The starting design was an antibody Fv that sat against subunit IIA of a PTS sugar transporter from Bacillota, gripping it mainly through the heavy-chain loops. All structures and binding effects described here were computed, not measured.

The target sequence, possibly a single domain of the protein, was: VVAPFDGTIVTLFPTTHALGLISDNGTELLIHIGIDTVQLEGEGFEAFVKQGDRVKKGQTLVTFDLEGIKKAGFSTQIPIVVTNTADYLDIL

The starting design, numbered sequentially along each chain, was: VH: EVQLVESGGGLVQPGGSLRLSCAASGFTFPLYYIHWVRQAPGKGLEWVAYIWPIFGDTYYADSVKGRFTISADTSKNTAYLQMNSLRAEDTAVYYCARVNVVSLPPTWGMDYWGQGTLVTVSS VL: DIQMTQSPSSLSASVGDRVTITCRASQSVDDYLAWYQQKPGKAPKLLIYSASSLQSGVPSRFSGSRSGTDFTLTISSLQPEDFATYYCQQGYRPPYTFGQGTKVEIK

Predicted starting complex, target first:
């Protein structure tokens, strides 16, 4: 998962399955890696950023073990929600 | 203003079922964690479960896993706790509370609580 | 599971006293630590979030601090309305466990 814009990491969930960003232009995003993947308790996820970090478009934020998530029985869909309009996108 | 109101508590026999409701208002309900926390008479706080309605994430304390189910209806801004196979040790006041995980900065604390609903499990 | 151990379990103090309550996490919880106040018959009230940040509307006599896995709630000058039970809670990962509580009583 890479930064879709220049901005700031608002929230990095300790289990690393979700994070929140705000763009320099004020767009607020939540990115959730998989469905119900909080149950993995961080297994298969690696963060390259921390809460409060400045990021650039294309910068790597989190990597995850796609096959490990599938083998554990979880969906690998990546819902993305724009929190200041309540829209979301699906990235797989 | 932010409000959380629990309902659905009552007296139930061991092995019975109840469904608690947590009606929310004054905030964008799907974006916040909703937690259930219980307190047995004269005892401390015990975390029970949470849901993140927008994504469907749930997690349960071991003491209730397999017996309790948390859910949400985002069209009604309401979270539910379905309690099955109730035991005497489930007797408690049940609170719902929200956690803001999306603000700048996130608070990560339970900043608003309901007033609680009493569940009594007794023969 | 992350266990939260509060100490003391109870204390007696007089109005004007400085009160210190500690909470230790069984493993790192970073700054994901909240403090709550609860009075009899009432829901808990958030005092401190993120280990040291004061919740809006909470008096400045309350403060929180962290040293590693040890967390401290301090009341700089105890007031009559501060006699209550205090709980810590980790928000780092589920299950989001509470400490056992500290009852603050009139001496």

Heavy-chain CDR-H2 laid W52, I54 and F55 over a largely nonpolar target surface formed by F13, A18, L30, H32, P79 and V81, with hydrogen bonds alongside to target H17, H32, Q39 and E41. CDR-H3 followed the target from V10 to P14, and the light chain gathered around target P14.

The first variant combined heavy-chain Y33E, at a CDR-H1 tyrosine resting on target F13, with light-chain G91N, at a CDR-L3 glycine with no steady contact. Its predicted affinity stood above that of the starting design, and it became the current lead. The glutamate only grazed target F13 and the asparagine target P14, while heavy-chain W108 gained packing on target L12. These modest changes did not clearly explain the improvement.

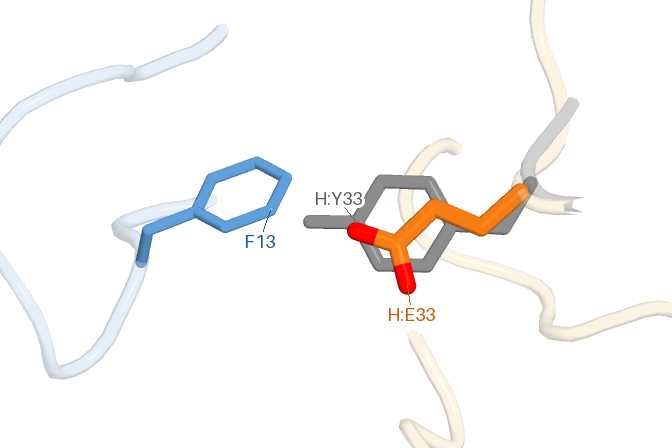
Heavy-chain Y33E beside target F13, with the old side chain gray, the new one orange and target residues blue. The close-ups each come from a single predicted structure, whose polar contacts are dashed; the text follows the consensus of the predictions, so the two can differ.

Heavy-chain L31F, F55D and L104I came next. L31 had touched target T83, F55 had covered target L30, H32, P79 and V81, and L104 in CDR-H3 had met target V10. The complex was predicted to bind far less tightly than the current lead. No reliable pose emerged. Burying a carboxylate against nonpolar side chains is costly, which made F55D a plausible cause, though it was not tested alone.

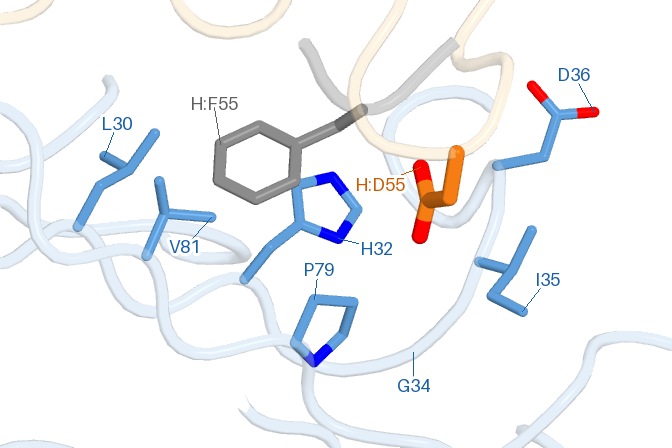
Heavy-chain F55D among target L30, H32, P79 and V81.

Heavy-chain D57Q replaced an aspartate that hydrogen-bonded to target H17 and H32 and touched V38, close to the like-charged target D36. With it came heavy-chain W108Y, at a ring lying on target L12, F13 and P14. Following these mutations, the target was expected to be bound far worse than by the current lead. The Fv could not be placed with confidence. Any relief of charge repulsion may have been outweighed by disturbed histidine bonds or a smaller ring.

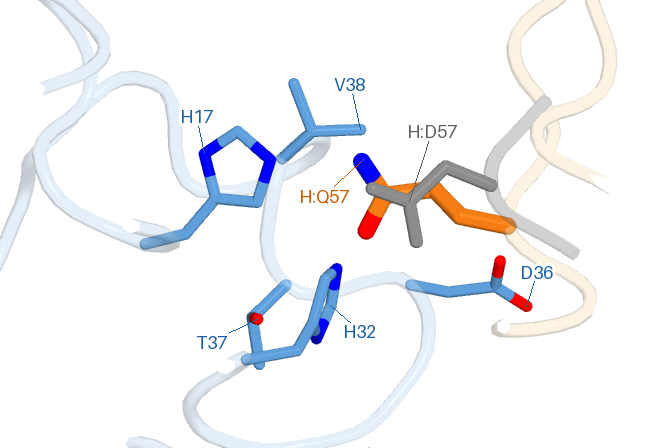
Heavy-chain D57Q near target H17, H32, D36 and V38.

Heavy-chain F55D, again replacing the ring over target L30, H32, P79 and V81, was then paired with heavy-chain P106R, at a CDR-H3 proline touching target T11 and Q51. Modelled against the target, this variant showed a large loss in affinity and no dependable pose. The recurrence strengthened the suspicion that aspartate was unsuited to the nonpolar patch, although the arginine could also have contributed.

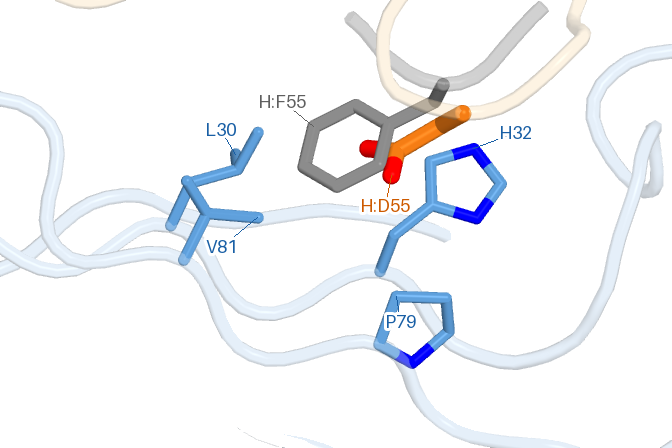
Heavy-chain F55D facing target L30, H32, P79 and V81.

Another variant carried heavy-chain W52Y and S103L with light-chain R93Q. The tryptophan had spanned target F13, A18, L30 and H32, whereas the serine had only brushed target V10, and the arginine target T15 and E41. Predicted affinity fell below that of the current lead. The tyrosine kept target F13 and L30 but lost A18 and H32, the leucine skimmed target E28 and T83, and the glutamine made no lasting contact. Neighboring contacts shifted both ways, but the smaller ring probably filled the tryptophan's site less well.

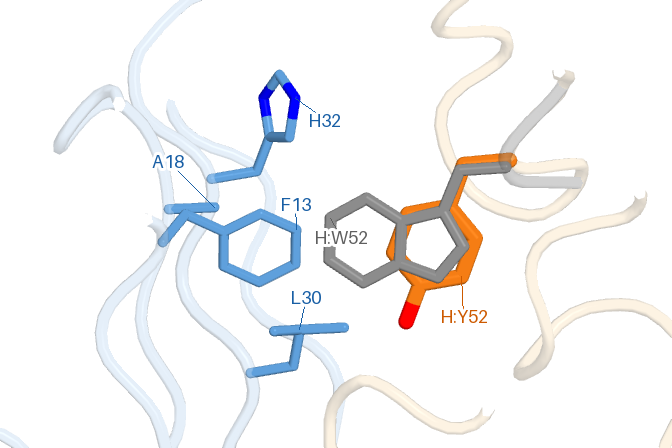
Heavy-chain W52Y against target F13, A18, L30 and H32.

Heavy-chain F55L and D57S were combined with light-chain Y92Q, altering the ring on the nonpolar patch, the aspartate bonded to target H17 and H32, and a CDR-L3 tyrosine on target P14. The modelled complex bound much less tightly than the current lead, and its arrangement remained uncertain. Serine is shorter than aspartate and uncharged, so it may have failed to hold the histidines while packing weakened elsewhere.

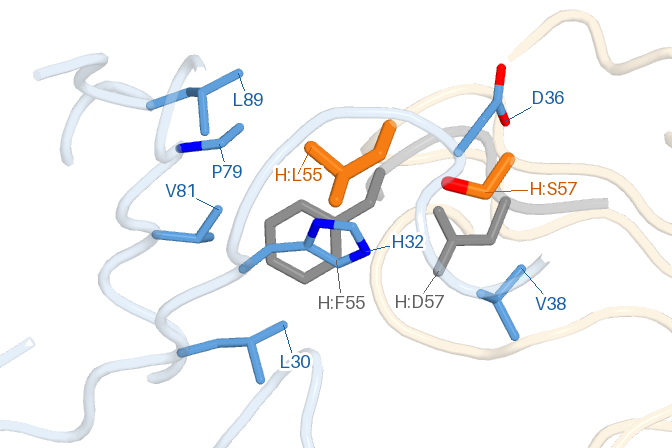
Heavy-chain F55L and D57S near target L30, H32, D36, V38, P79 and V81.

Heavy-chain W52V and V101Y changed two residues that touched target F13, the tryptophan also reaching target A18, L30 and H32 and the valine bonding through its backbone to target T11. With these mutations, the target was predicted to be held far more weakly than by the current lead. No convincing pose was found. Valine could have left a cavity at heavy-chain 52, while tyrosine could have crowded the close backbone approach at 101.

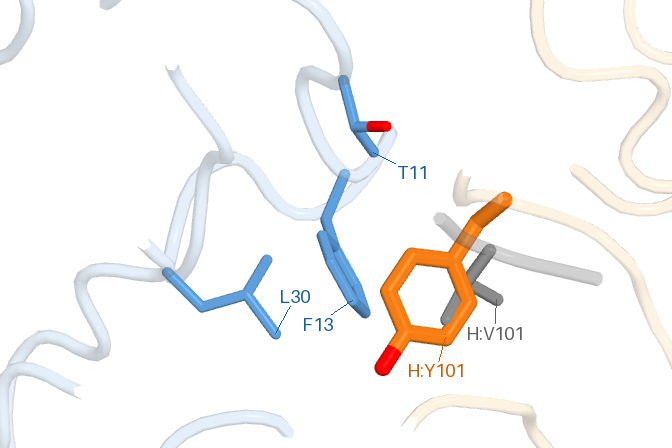
Heavy-chain V101Y beside target T11, F13 and L30.

Heavy-chain E33R reversed a charge at the fringe of target F13, and heavy-chain Y59L replaced a CDR-H2 tyrosine that lay on target Q39 and hydrogen-bonded to E41. The computed result was a steep loss in affinity, without a trustworthy pose. Leucine has no hydroxyl to offer a glutamate, but the bulky, positive arginine may have been just as disruptive.

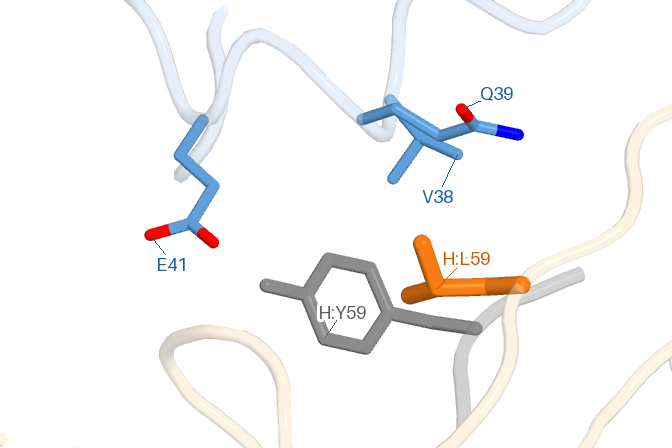
Heavy-chain Y59L near target V38, Q39 and E41.

Heavy-chain F55H and L104I were next tried with light-chain Y92R, at positions that had contacted the nonpolar patch, target V10 and target P14, respectively. Predicted affinity stood far below that of the current lead, and no binding mode could be assigned with confidence. Histidine preserved a ring but brought polar nitrogens, perhaps a poor match for target L30 and V81.

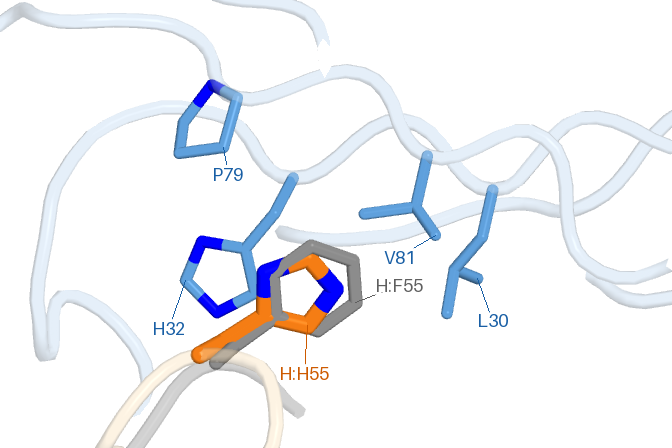
Heavy-chain F55H over target L30, H32, P79 and V81.

Heavy-chain F55L and light-chain Y92R were then tested as a pair, removing the rings from the same patch and from target P14. The complex was expected to bind less tightly than the current lead. The leucine touched target H32, P79 and Y88 but left L30 and V81. The arginine stayed on target P14 and bonded to its backbone, and heavy-chain D57 and T58 gained hydrogen bonds to target D36. The added bonds apparently did not repay the lost packing.

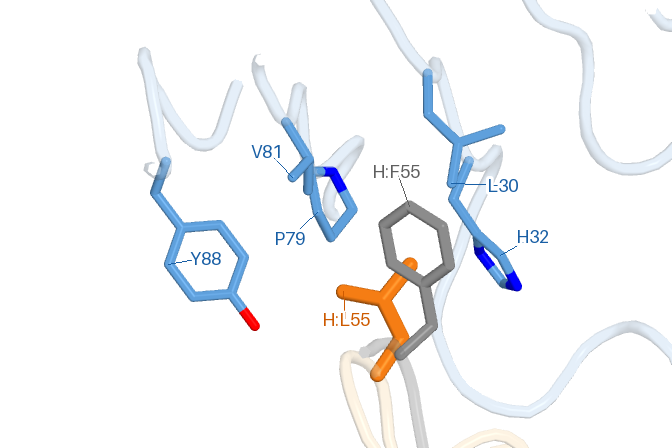
Heavy-chain F55L among target L30, H32, P79, V81 and Y88.

Heavy-chain F55M and P106N changed the ring on target L30, H32, P79 and V81 and the proline on target T11 and Q51. Following these mutations, the target was predicted to be bound better, and the variant became the current lead. Methionine gave up target P79 but, unlike leucine, retained L30 and V81, plausibly because its unbranched chain could adapt to the surface. The asparagine hydrogen-bonded to target T11 and still touched Q51. Light-chain R93 also settled against target T15 and bonded to the backbones of P14 and E41, so the credit could not be assigned to one change.

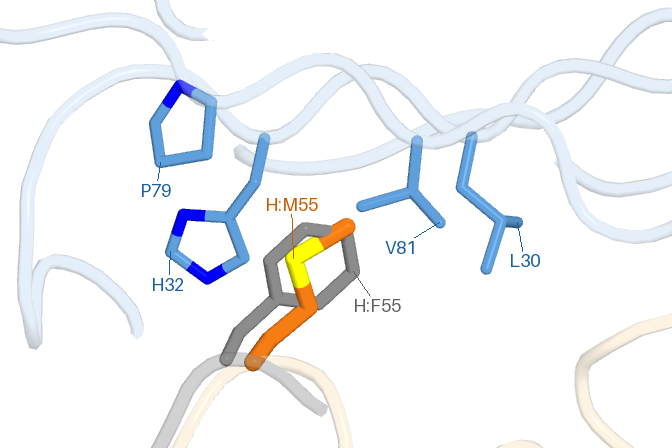
Heavy-chain F55M against target L30, H32, P79 and V81.

Heavy-chain Y59N replaced the tyrosine on target Q39 and E41, while light-chain R93I replaced the arginine that now bridged target P14, T15 and E41. Modelled against the target, the variant lost affinity relative to the current lead. The asparagine hydrogen-bonded to target Q39 but no longer reached E41, and the isoleucine made only glancing contact with target T15 and E41. Releasing that glutamate from both sides was a likely cause.

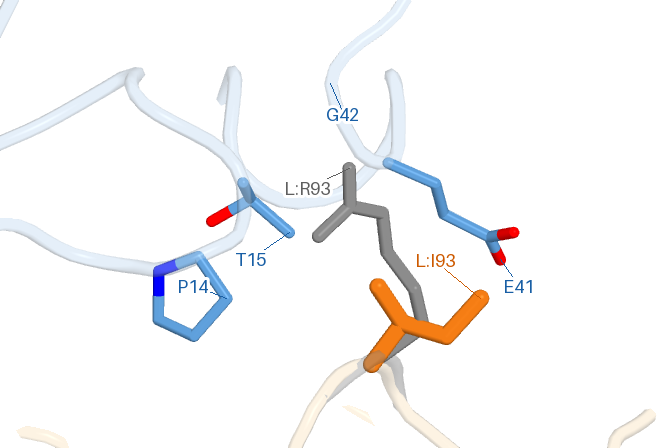
Light-chain R93I near target P14, T15, E41 and G42.

Heavy-chain L104A shortened the side chain on target V10, and light-chain P94L replaced a CDR-L3 proline loosely adjoining target T15, V38 and E41. Computed affinity stood below that of the current lead. Neither new residue engaged the target firmly. Heavy-chain W108 gained target T11, but light-chain R93 lost its hold on target T15 and E41. Alanine was probably too short, and removing the proline may have loosened the loop that positioned the arginine.

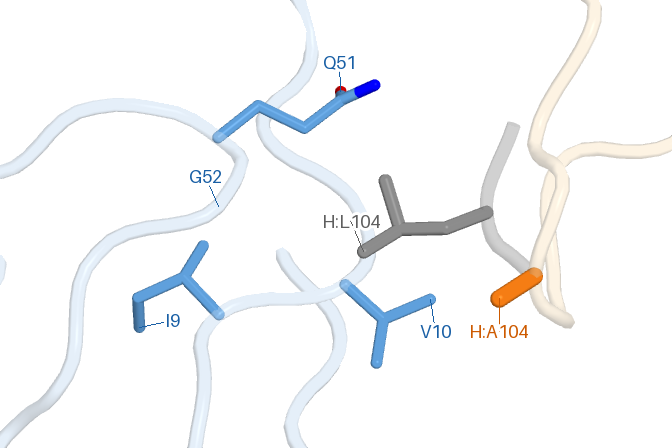
Heavy-chain L104A beside target I9, V10 and Q51.

Heavy-chain Y50E and N106I were introduced with light-chain S53N. The tyrosine had skirted target V38, the asparagine had bonded to target T11 and touched Q51, and the serine in CDR-L2 had no regular contact. The complex was predicted to bind more tightly, and this variant became the current lead. The isoleucine packed against target T11 and Q51, while the other new residues remained marginal or out of contact. Heavy-chain I54 gained target Y88, V102 gained target L30, and T58 formed a backbone bond to target D36. The hydrogen bond to target T11 thus seemed dispensable, and a closer overall fit may have explained the gain.

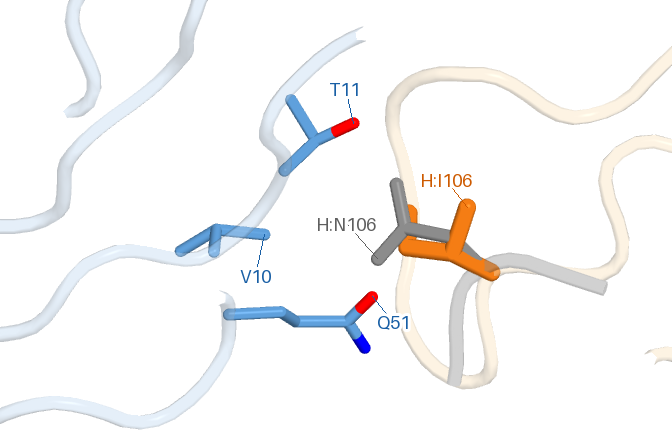
Heavy-chain N106I against target V10, T11 and Q51.

Heavy-chain L31Q, W52Y and D57N altered the leucine on target T83, the tryptophan across target F13, A18, L30 and H32, and the aspartate bonded to target H17, H32 and the D36 backbone. Afterward the target was expected to be bound far worse than by the current lead, and no reliable pose was obtained. Asparagine resembles aspartate in shape but swaps an acceptor oxygen for a donor group, which may have upset the bonds and compounded the loss of the large ring.

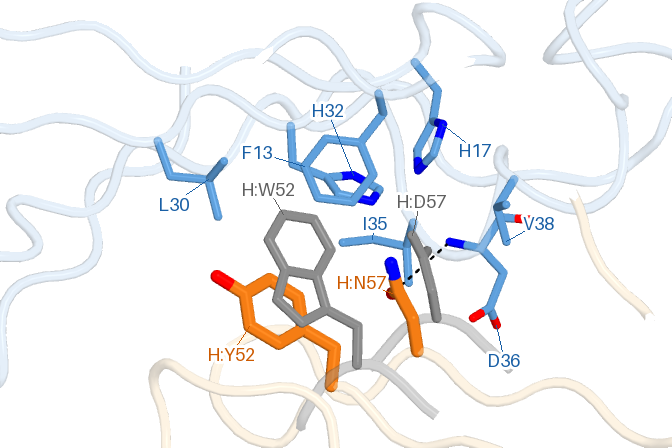
Heavy-chain D57N and W52Y near target F13, H17, L30, H32, D36 and V38.

Light-chain Y32L, N91D and R93S changed a CDR-L1 tyrosine on target P14, an asparagine at that proline's edge, and the arginine spanning target P14, T15 and E41. The prediction was a large loss in affinity against the current lead. The leucine still packed on target P14 and the aspartate still grazed it, but the serine retained only a faint contact with target E41. Losing the arginine's backbone bonds probably mattered, as may the more negative charge presented toward that glutamate.

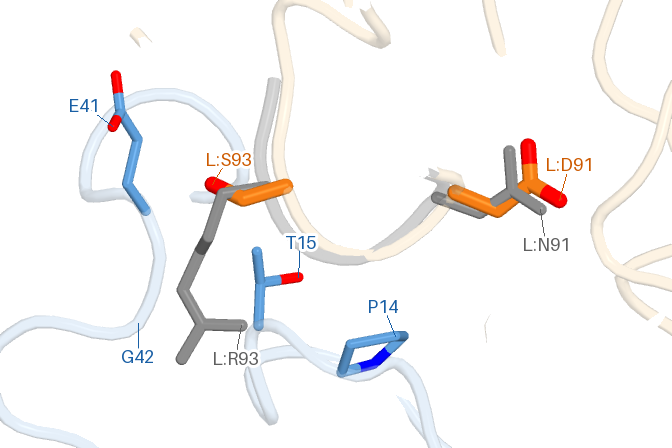
Light-chain R93S and N91D near target P14, T15, E41 and G42.

Heavy-chain L31N and Y59S replaced the leucine on target T83 and the tyrosine on target Q39 and E41. Predicted affinity stood far below that of the current lead. The asparagine hardly met target T83, and the serine only brushed target V38 and Q39. Light-chain P94 gained packing on target V38 and E41, while heavy-chain I54 lost target Y88. Serine kept a hydroxyl but apparently lacked the reach to deliver it to the glutamate.

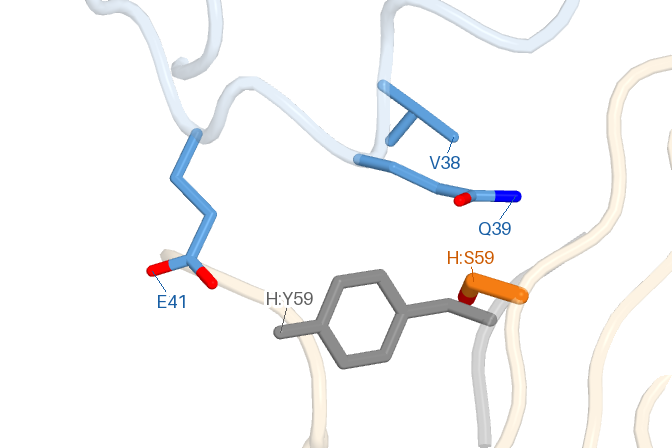
Heavy-chain Y59S near target V38, Q39 and E41.

The best design overall carried heavy-chain Y33E, Y50E, F55M and P106I with light-chain S53N and G91N. It had a confidently modelled interface and was predicted to bind far better than the starting design.

Its sequence was: VH: EVQLVESGGGLVQPGGSLRLSCAASGFTFPLYEIHWVRQAPGKGLEWVAEIWPIMGDTYYADSVKGRFTISADTSKNTAYLQMNSLRAEDTAVYYCARVNVVSLPITWGMDYWGQGTLVTVSS VL: DIQMTQSPSSLSASVGDRVTITCRASQSVDDYLAWYQQKPGKAPKLLIYSASNLQSGVPSRFSGSRSGTDFTLTISSLQPEDFATYYCQQNYRPPYTFGQGTKVEIK

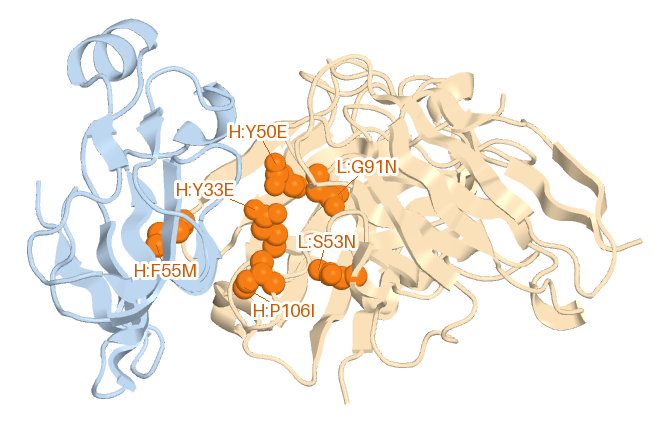
The whole final complex, with the target pale blue, the binder pale orange and side chains that differ from the start shown as orange spheres.

Because mutations always came in groups, the preferences at single positions remained inferences. The predictions favored broad nonpolar coverage of target F13, A18, L30, H32 and V81, supplied by tryptophan at heavy-chain 52 and methionine, or the original phenylalanine, at 55. Beside this core they favored aspartate at heavy-chain 57 for target H17 and H32, despite the nearby target D36, and a long hydrogen-bonding aromatic, tyrosine, at heavy-chain 59 for target Q39 and E41.

Along target V10 to P14, the favored CDR-H3 residues were nonpolar: heavy-chain V101, L104, I106 and W108. Heavy-chain L31 covered target T83, light-chain Y32 and Y92 flanked target P14, and light-chain R93 offered the length and hydrogen-bond donors to bridge the backbones of target P14 and E41.

The predictions argued against smaller side chains at heavy-chain 52 and 59, aspartate, histidine or leucine at 55, neutral substitutes at 57, and removal of the light-chain arginine. They favored keeping those anchors while adjusting heavy-chain 55 and 106 and the loosely engaged positions around them.